# Mutating a minibinder against YbcV

The target is the uncharacterized protein YbcV from Escherichia coli.

Target sequence: MAQVAIFKEIFDQVRKDLNCELFYSELKRHNVSHYIYYLATDNIHIVLENDNTVLIKGLKKVVNVKFSRNTHLIETSYDRLKSREITFQQYRENLAKAGVFRWITNIHEHKRYYYTFDNSLLFTESIQNTTQIFPR

Starting binder sequence: MSLVEKGKKKLENGQHFVFEDDGTLFYLVRHENTLRVAVPEEGYLNSKLYKVPFKDLEELKEIVEDLIETVEEEGVEEALKKLEEASQ

A model of the two together, with the target as the first chain:
Amino acid sequence: MAQVAIFKEIFDQVRKDLNCELFYSELKRHNVSHYIYYLATDNIHIVLENDNTVLIKGLKKVVNVKFSRNTHLIETSYDRLKSREITFQQYRENLAKAGVFRWITNIHEHKRYYYTFDNSLLFTESIQNTTQIFPR
Amino acid sequence: MSLVEKGKKKLENGQHFVFEDDGTLFYLVRHENTLRVAVPEEGYLNSKLYKVPFKDLEELKEIVEDLIETVEEEGVEEALKKLEEASQ
């Protein structure tokens, strides 16, 4: 479907040029309310303002999400990703070890909420100049 | 490889498995001696959660097969009912 291809290109462009402002601007232009990233499967569910959804199937290796609540590991890994000390794949693995199953990015709030498999909130990120990195 | 066989392989290896029917997604993972199932609700902010015990990997595979076949043959609502009845 053309809509899937549009969103796939938007998310792929972030991976190439790491331009967070353009990324969120494009999502707003296409009436995105929020999206959900599933760490275990690398799937992205995009929810539009009219409640329609778009699925972008993941391409990264599956990671095993632990049943833990290690907020410190999340915070440390987040800092190391921003400083490029670790790759996005390593970030996914660390978050999975910490217990993160998925995160929800709310476009209008500029916030990202990190959840366990059983939907317990572990960490909230304020999105300022943070890049959504999906490296190969 | 069939959906059932793929699910069995992933779950016995401790990996997450996801499948979809009629717009409903089922996220599955093994944790200790339980099968954990998350079924996202409309809007994807919340999920229905199920915790189904099993004694060994053979029983896990049977539960997974029955779940997938129920979804395919009887539909999502019947599958959710069975999950609720089996869940701890």

All structures and binding outcomes here are predictions, with no experimental measurements behind them.

## H31K

Could H31K give the binder a tighter hold on the target? No, the predicted hold is looser, so the starting design remains the current lead.

On the binder's second strand, H31 rests against target F67. Lysine keeps that contact, but binder R36 loses its own contact with F67. A flat ring may suit this aromatic neighbor better than a flexible, charged chain.

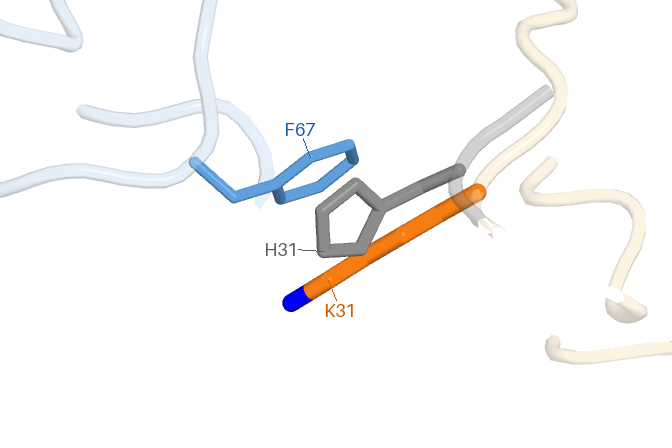
H31K beside target F67, with the old side chain in gray, the new one in orange and the target in blue. The close-ups each come from a single predicted structure, whose polar contacts are dashed; a bond that most other predictions lack is treated as absent in the text.

## H16I + G23E

Is H16I + G23E a gain, a loss or neutral for binding? It is a predicted gain, and becomes the current lead.

Binder loop residue H16 lies against target A40, V65 and F101; isoleucine meets A40, T41 and F101. A branched hydrocarbon plausibly suits this largely nonpolar patch. Binder position 23 makes no lasting target contact as glycine or glutamate, but the mutations arrive together, so neither can take sole credit.

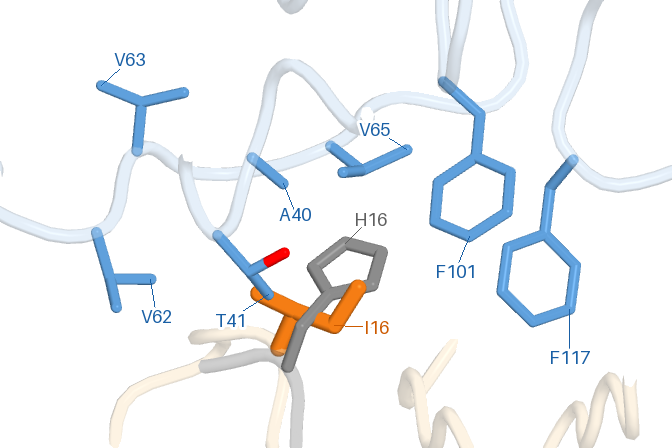
H16I among target residues including A40, T41, V65 and F101.

## N46Y + S47T

Does the design bind worse than the current lead after N46Y + S47T? No, it is predicted to bind slightly better, and both mutations carry forward.

Binder loop position 46 only grazes target R102 before and after. Binder S47 also just brushes R102, whereas threonine hydrogen-bonds to target N119 through both backbone and side chain. Binder L49 gains contact with N119 too. Better anchoring of the loop may explain the small improvement.

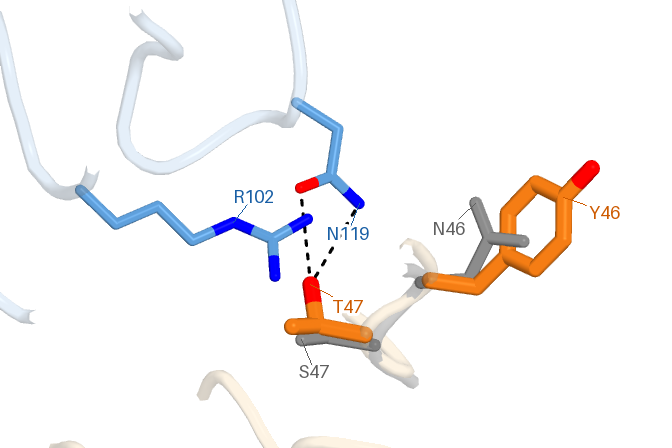
N46Y + S47T with target R102 and N119.

## H31P + T47Q

Is H31P + T47Q bad news for binding? Yes, predicted binding suffers, and the current lead stands.

Binder P31 still touches target F67, but proline lacks a backbone NH and generally fits strands poorly. Binder Q47 trades threonine's hydrogen bonds to target N119 for contact with R102 and a hydrogen bond to the F117 backbone. The salt bridge from binder R36 to target D118 also disappears. Either mutation could be responsible.

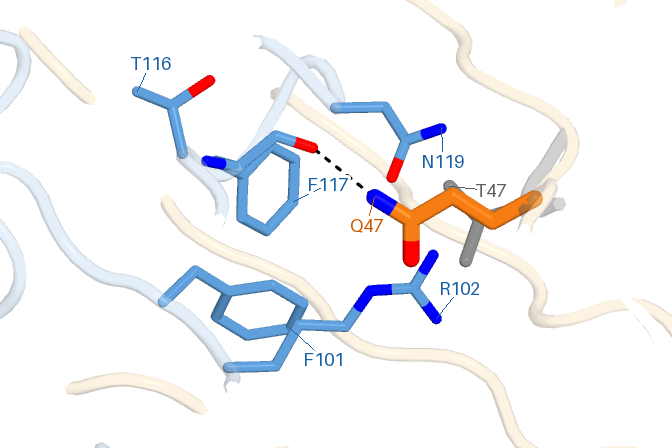
T47Q with target residues including R102, F117 and N119.

## Y46N + T47N

Would Y46N + T47N strengthen the binder's grip? Yes, the modelled grip is slightly stronger, making this variant the current lead.

Binder position 46 returns to asparagine and still only skims the target. Binder N47 keeps the backbone hydrogen bond to target N119 but loses the side-chain one, which therefore seems dispensable. Elsewhere, binder I16 and V29 gain contact with target V65, and binder Y44 with target V47, so the benefit may be indirect.

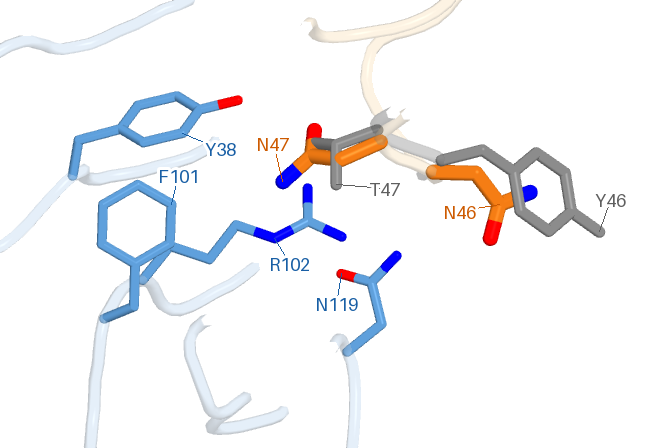
Y46N + T47N with target Y38, F101, R102 and N119.

## H31R + Y44P

Could H31R + Y44P tighten the hold? No, the computed hold stays similar, and neither mutation is kept.

Binder R31 preserves the contact with target F67. Binder loop residue Y44 touches target I36, H45, V47 and T53 and hydrogen-bonds to H45 and, through its backbone, R102. Proline gives up all of this, while binder P40 settles against target Y38 and H45. Such compensation may make the tyrosine less important than it looks.

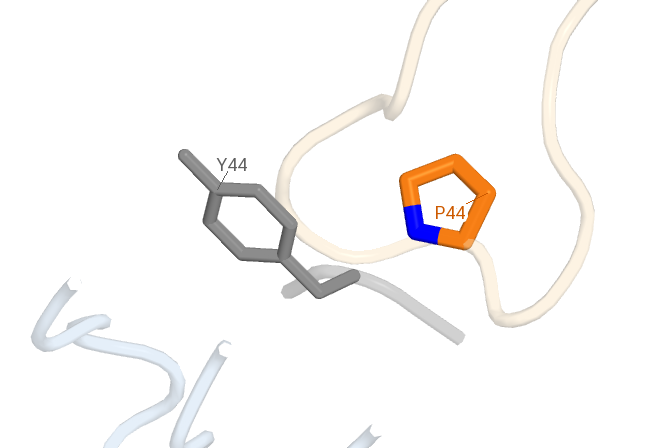
Y44P, with the old binder laid onto the new pose and no target residue near enough to draw.

## Y27I

Does Y27I count as a gain, a loss or neutral? It is a large predicted loss, and the current lead is unchanged.

From the binder's second strand, Y27 nestles against target Y38, T41 and F101 and hydrogen-bonds to N43. Isoleucine has neither the aromatic ring nor the hydroxyl, a likely reason for the drop. The variant cannot be placed reliably on the target, so its new contacts are unknown.

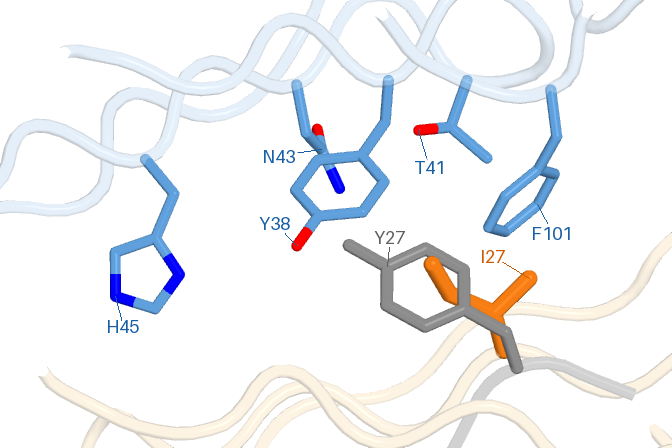
Y27I with target Y38, T41, N43, H45 and F101.

## I16Y + Y27L

Is binding worse after I16Y + Y27L? Yes, it is predicted to be far worse, and the variant is dropped.

Leucine cannot reproduce binder Y27's ring contacts or its hydrogen bond to target N43. Tyrosine at binder position 16 may also crowd target A40, T41, V65 and F101, where isoleucine sits. The modelled arrangement is too uncertain to confirm either idea.

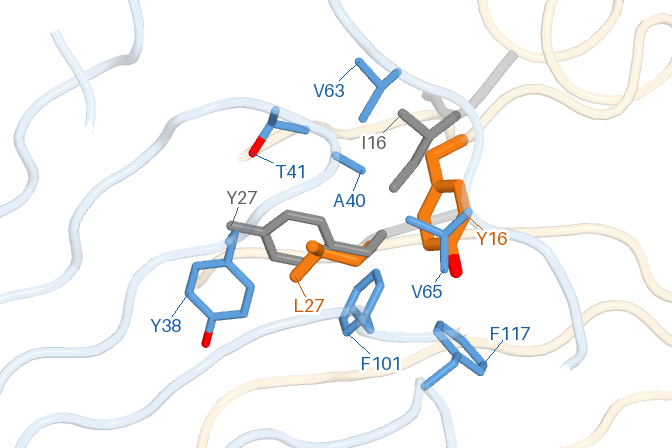
I16Y + Y27L with target residues including Y38, A40, T41, V65 and F101.

## Y27A

Does Y27A spell trouble for binding? Yes, computed binding falls sharply, so tyrosine stays.

Alanine touches target F101 and F117 but loses tyrosine's contacts with Y38, T41 and N43. Binder I16 leaves target A40 and T41 and forms a backbone hydrogen bond with V65. This rearrangement suggests that binder Y27 helps position its neighbors as well as making its own contacts.

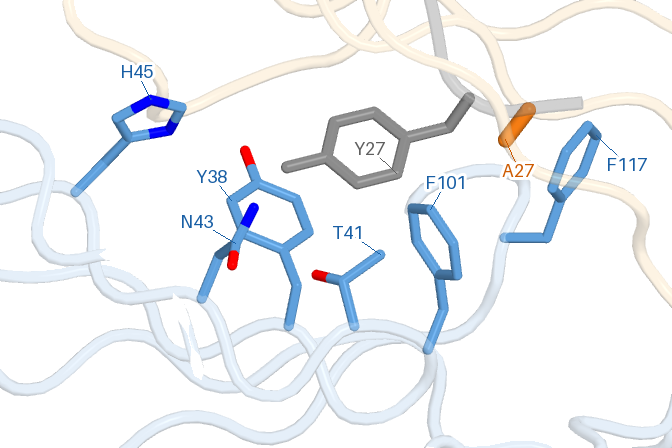
Y27A with target residues including Y38, T41, N43, F101 and F117.

## L25T + Y27R

Would L25T + Y27R strengthen the grip? No, the predicted grip is much weaker, and the current lead stands.

On the binder's second strand, L25 leans on target H45 and L55; the smaller, polar threonine finds no stable partner. Binder R27 reaches target F101 and F117, hydrogen-bonding to the latter's backbone, but brings its positive charge near target R102. The binder also shifts on the target. Repulsion and the loss of the leucine and tyrosine contacts may all contribute.

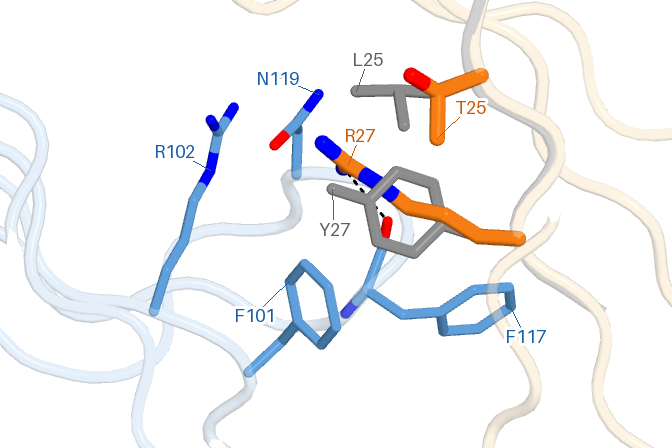
L25T + Y27R with target F101, R102, F117 and N119, the old binder laid onto the new pose.

## N47A

Could N47A give a tighter hold? No, a looser hold is expected, and asparagine is retained.

Binder N47's backbone hydrogen bond to target N119 disappears, leaving alanine only glancing contact with target R102 and N119. Binder I16 also loses target V65 and F101. Alanine has the same backbone groups, so the asparagine side chain may help hold the loop in a shape that allows the bond.

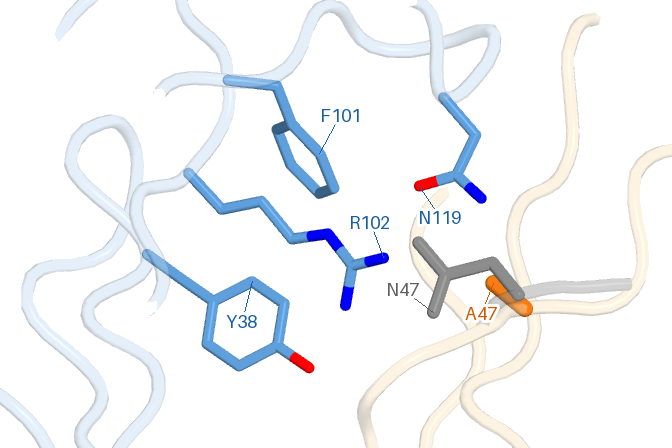
N47A with target Y38, F101, R102 and N119.

## I16F + N47E

Gain, loss or neutral: which describes I16F + N47E? The prediction is a large loss, and neither mutation carries forward.

Binder F16 keeps target A40, V65 and F101, exchanges T41 for F117 and adds a backbone hydrogen bond to N64. Binder E47 forms a salt bridge with target R102 but loses the bond to N119, which binder L49 also leaves. Extra bulk or lost loop anchoring could outweigh the attractive new contacts.

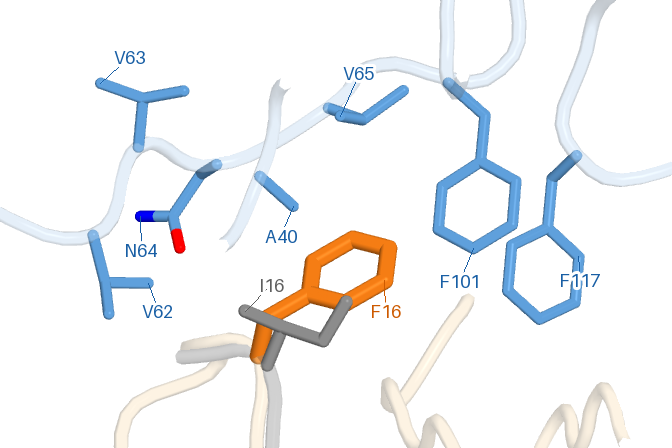
I16F with target residues including A40, N64, V65, F101 and F117.

## R36Y

Does R36Y leave the design binding worse than the current lead? Yes, modelled binding is worse, and arginine stays.

On the binder's third strand, R36 lies against target F67 and F117 and forms a salt bridge with D118. Tyrosine keeps the aromatic neighbors but has no positive charge for the aspartate, a plausible cause of the decline. Binder I16 and V29 also lose contact with target V65.

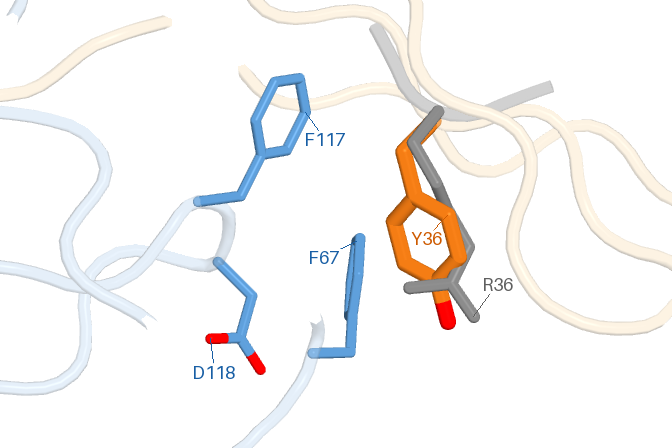
R36Y with target F67, F117 and D118.

## R36H

Is R36H bad news for binding? Yes, binding is predicted to suffer, so the current lead is unchanged.

Histidine, shorter than arginine and mostly uncharged at neutral pH, still contacts target F67 and F117 but loses the salt bridge to D118. Both replacements at binder position 36 thus suggest that covering the target's rings is not enough without the charge pair.

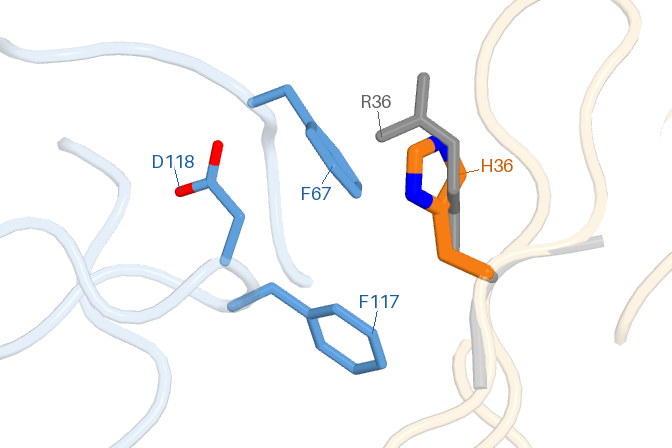
R36H with target F67, F117 and D118.

## Y44H

Would Y44H strengthen how the binder grips the target? Yes, predicted binding strengthens, and this variant becomes the current lead.

Histidine makes no persistent target contact, giving up tyrosine's interactions with I36, H45, V47, T53 and R102. Binder G43 and L45 also release target H34. Meanwhile, binder Y27 gains a hydrogen bond to target H45, binder P40 rests against that same residue, and binder N46 meets target N119. Removing the tyrosine may let other residues seat better, although the contacts do not clearly explain why this helps when H31R + Y44P does not.

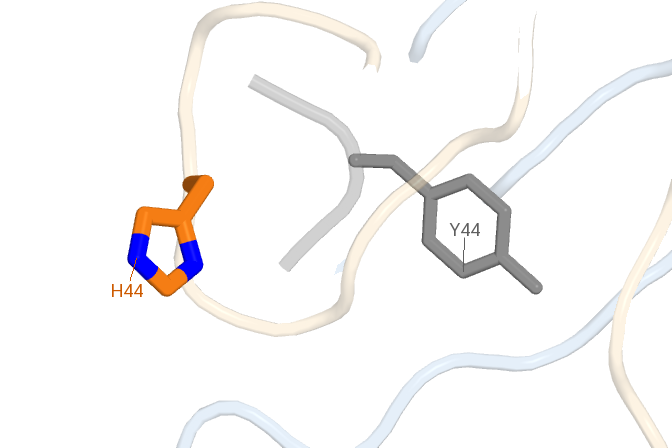
Y44H, with the old binder laid onto the new pose and no target residue near enough to draw.

## H31R + E42P

Could H31R + E42P give the binder a tighter hold? No, the predicted hold stays similar, and the current lead is kept.

Arginine at binder position 31 maintains histidine's contact with target F67. Binder loop residue E42 only brushes target D51, N52 and T53, whereas proline sits against H45 and T53. However, binder I16 loses target T41, V65 and F101, so gains and losses may cancel.

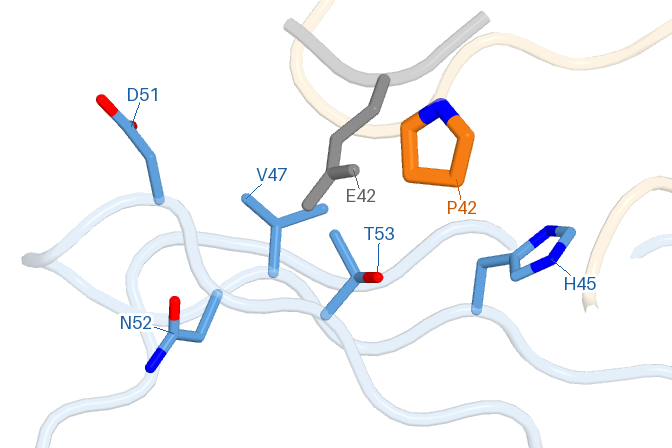
E42P with target H45, V47, D51, N52 and T53.

## H16I + G23E + Y44H + S47N

The best design overall carries these mutations and is predicted to bind far better than the starting design, with a confidently modelled interface.

Final binder sequence: MSLVEKGKKKLENGQIFVFEDDETLFYLVRHENTLRVAVPEEGHLNNKLYKVPFKDLEELKEIVEDLIETVEEEGVEEALKKLEEASQ

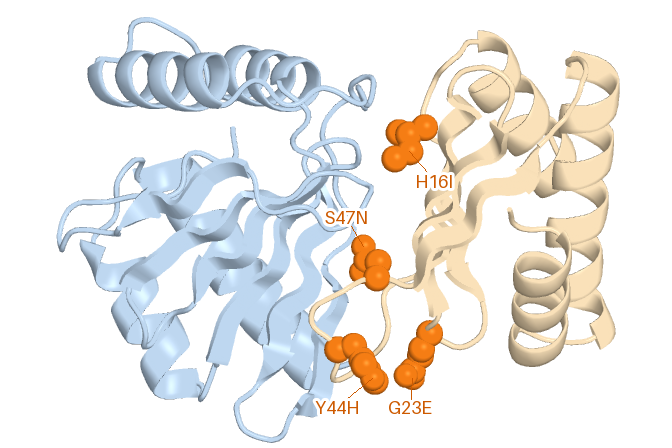
The whole final complex, with the target in pale blue, the binder in pale orange and the side chains that differ from the start as orange spheres.

## What YbcV wants from a binder

Above all, the predictions favor tyrosine at binder position 27, with its ring against target Y38, T41 and F101 and hydrogen bonds to N43 and H45. They also favor arginine at binder position 36, covering target F67 and F117 while pairing with D118.

Around these, the favored design uses moderately sized nonpolar side chains: binder I16 by target A40, V65 and F101, binder L25 by target H45 and L55, and binder V29 by target V65, F67 and F117. At binder position 31, histidine suits target F67, and arginine appears tolerated in paired mutations. In the binder loop, asparagine or threonine at 47 supports a backbone hydrogen bond to target N119, while histidine is preferred to tyrosine at 44 despite making no lasting contact.

For the binder, the predictions argue against aliphatic or positively charged replacements at 27, losing the charge at 36, lysine at 31 and alanine at 47. Aromatics at 16, threonine at 25, proline at 31, and glutamine or glutamate at 47 are also suspect, though each appears only alongside another mutation.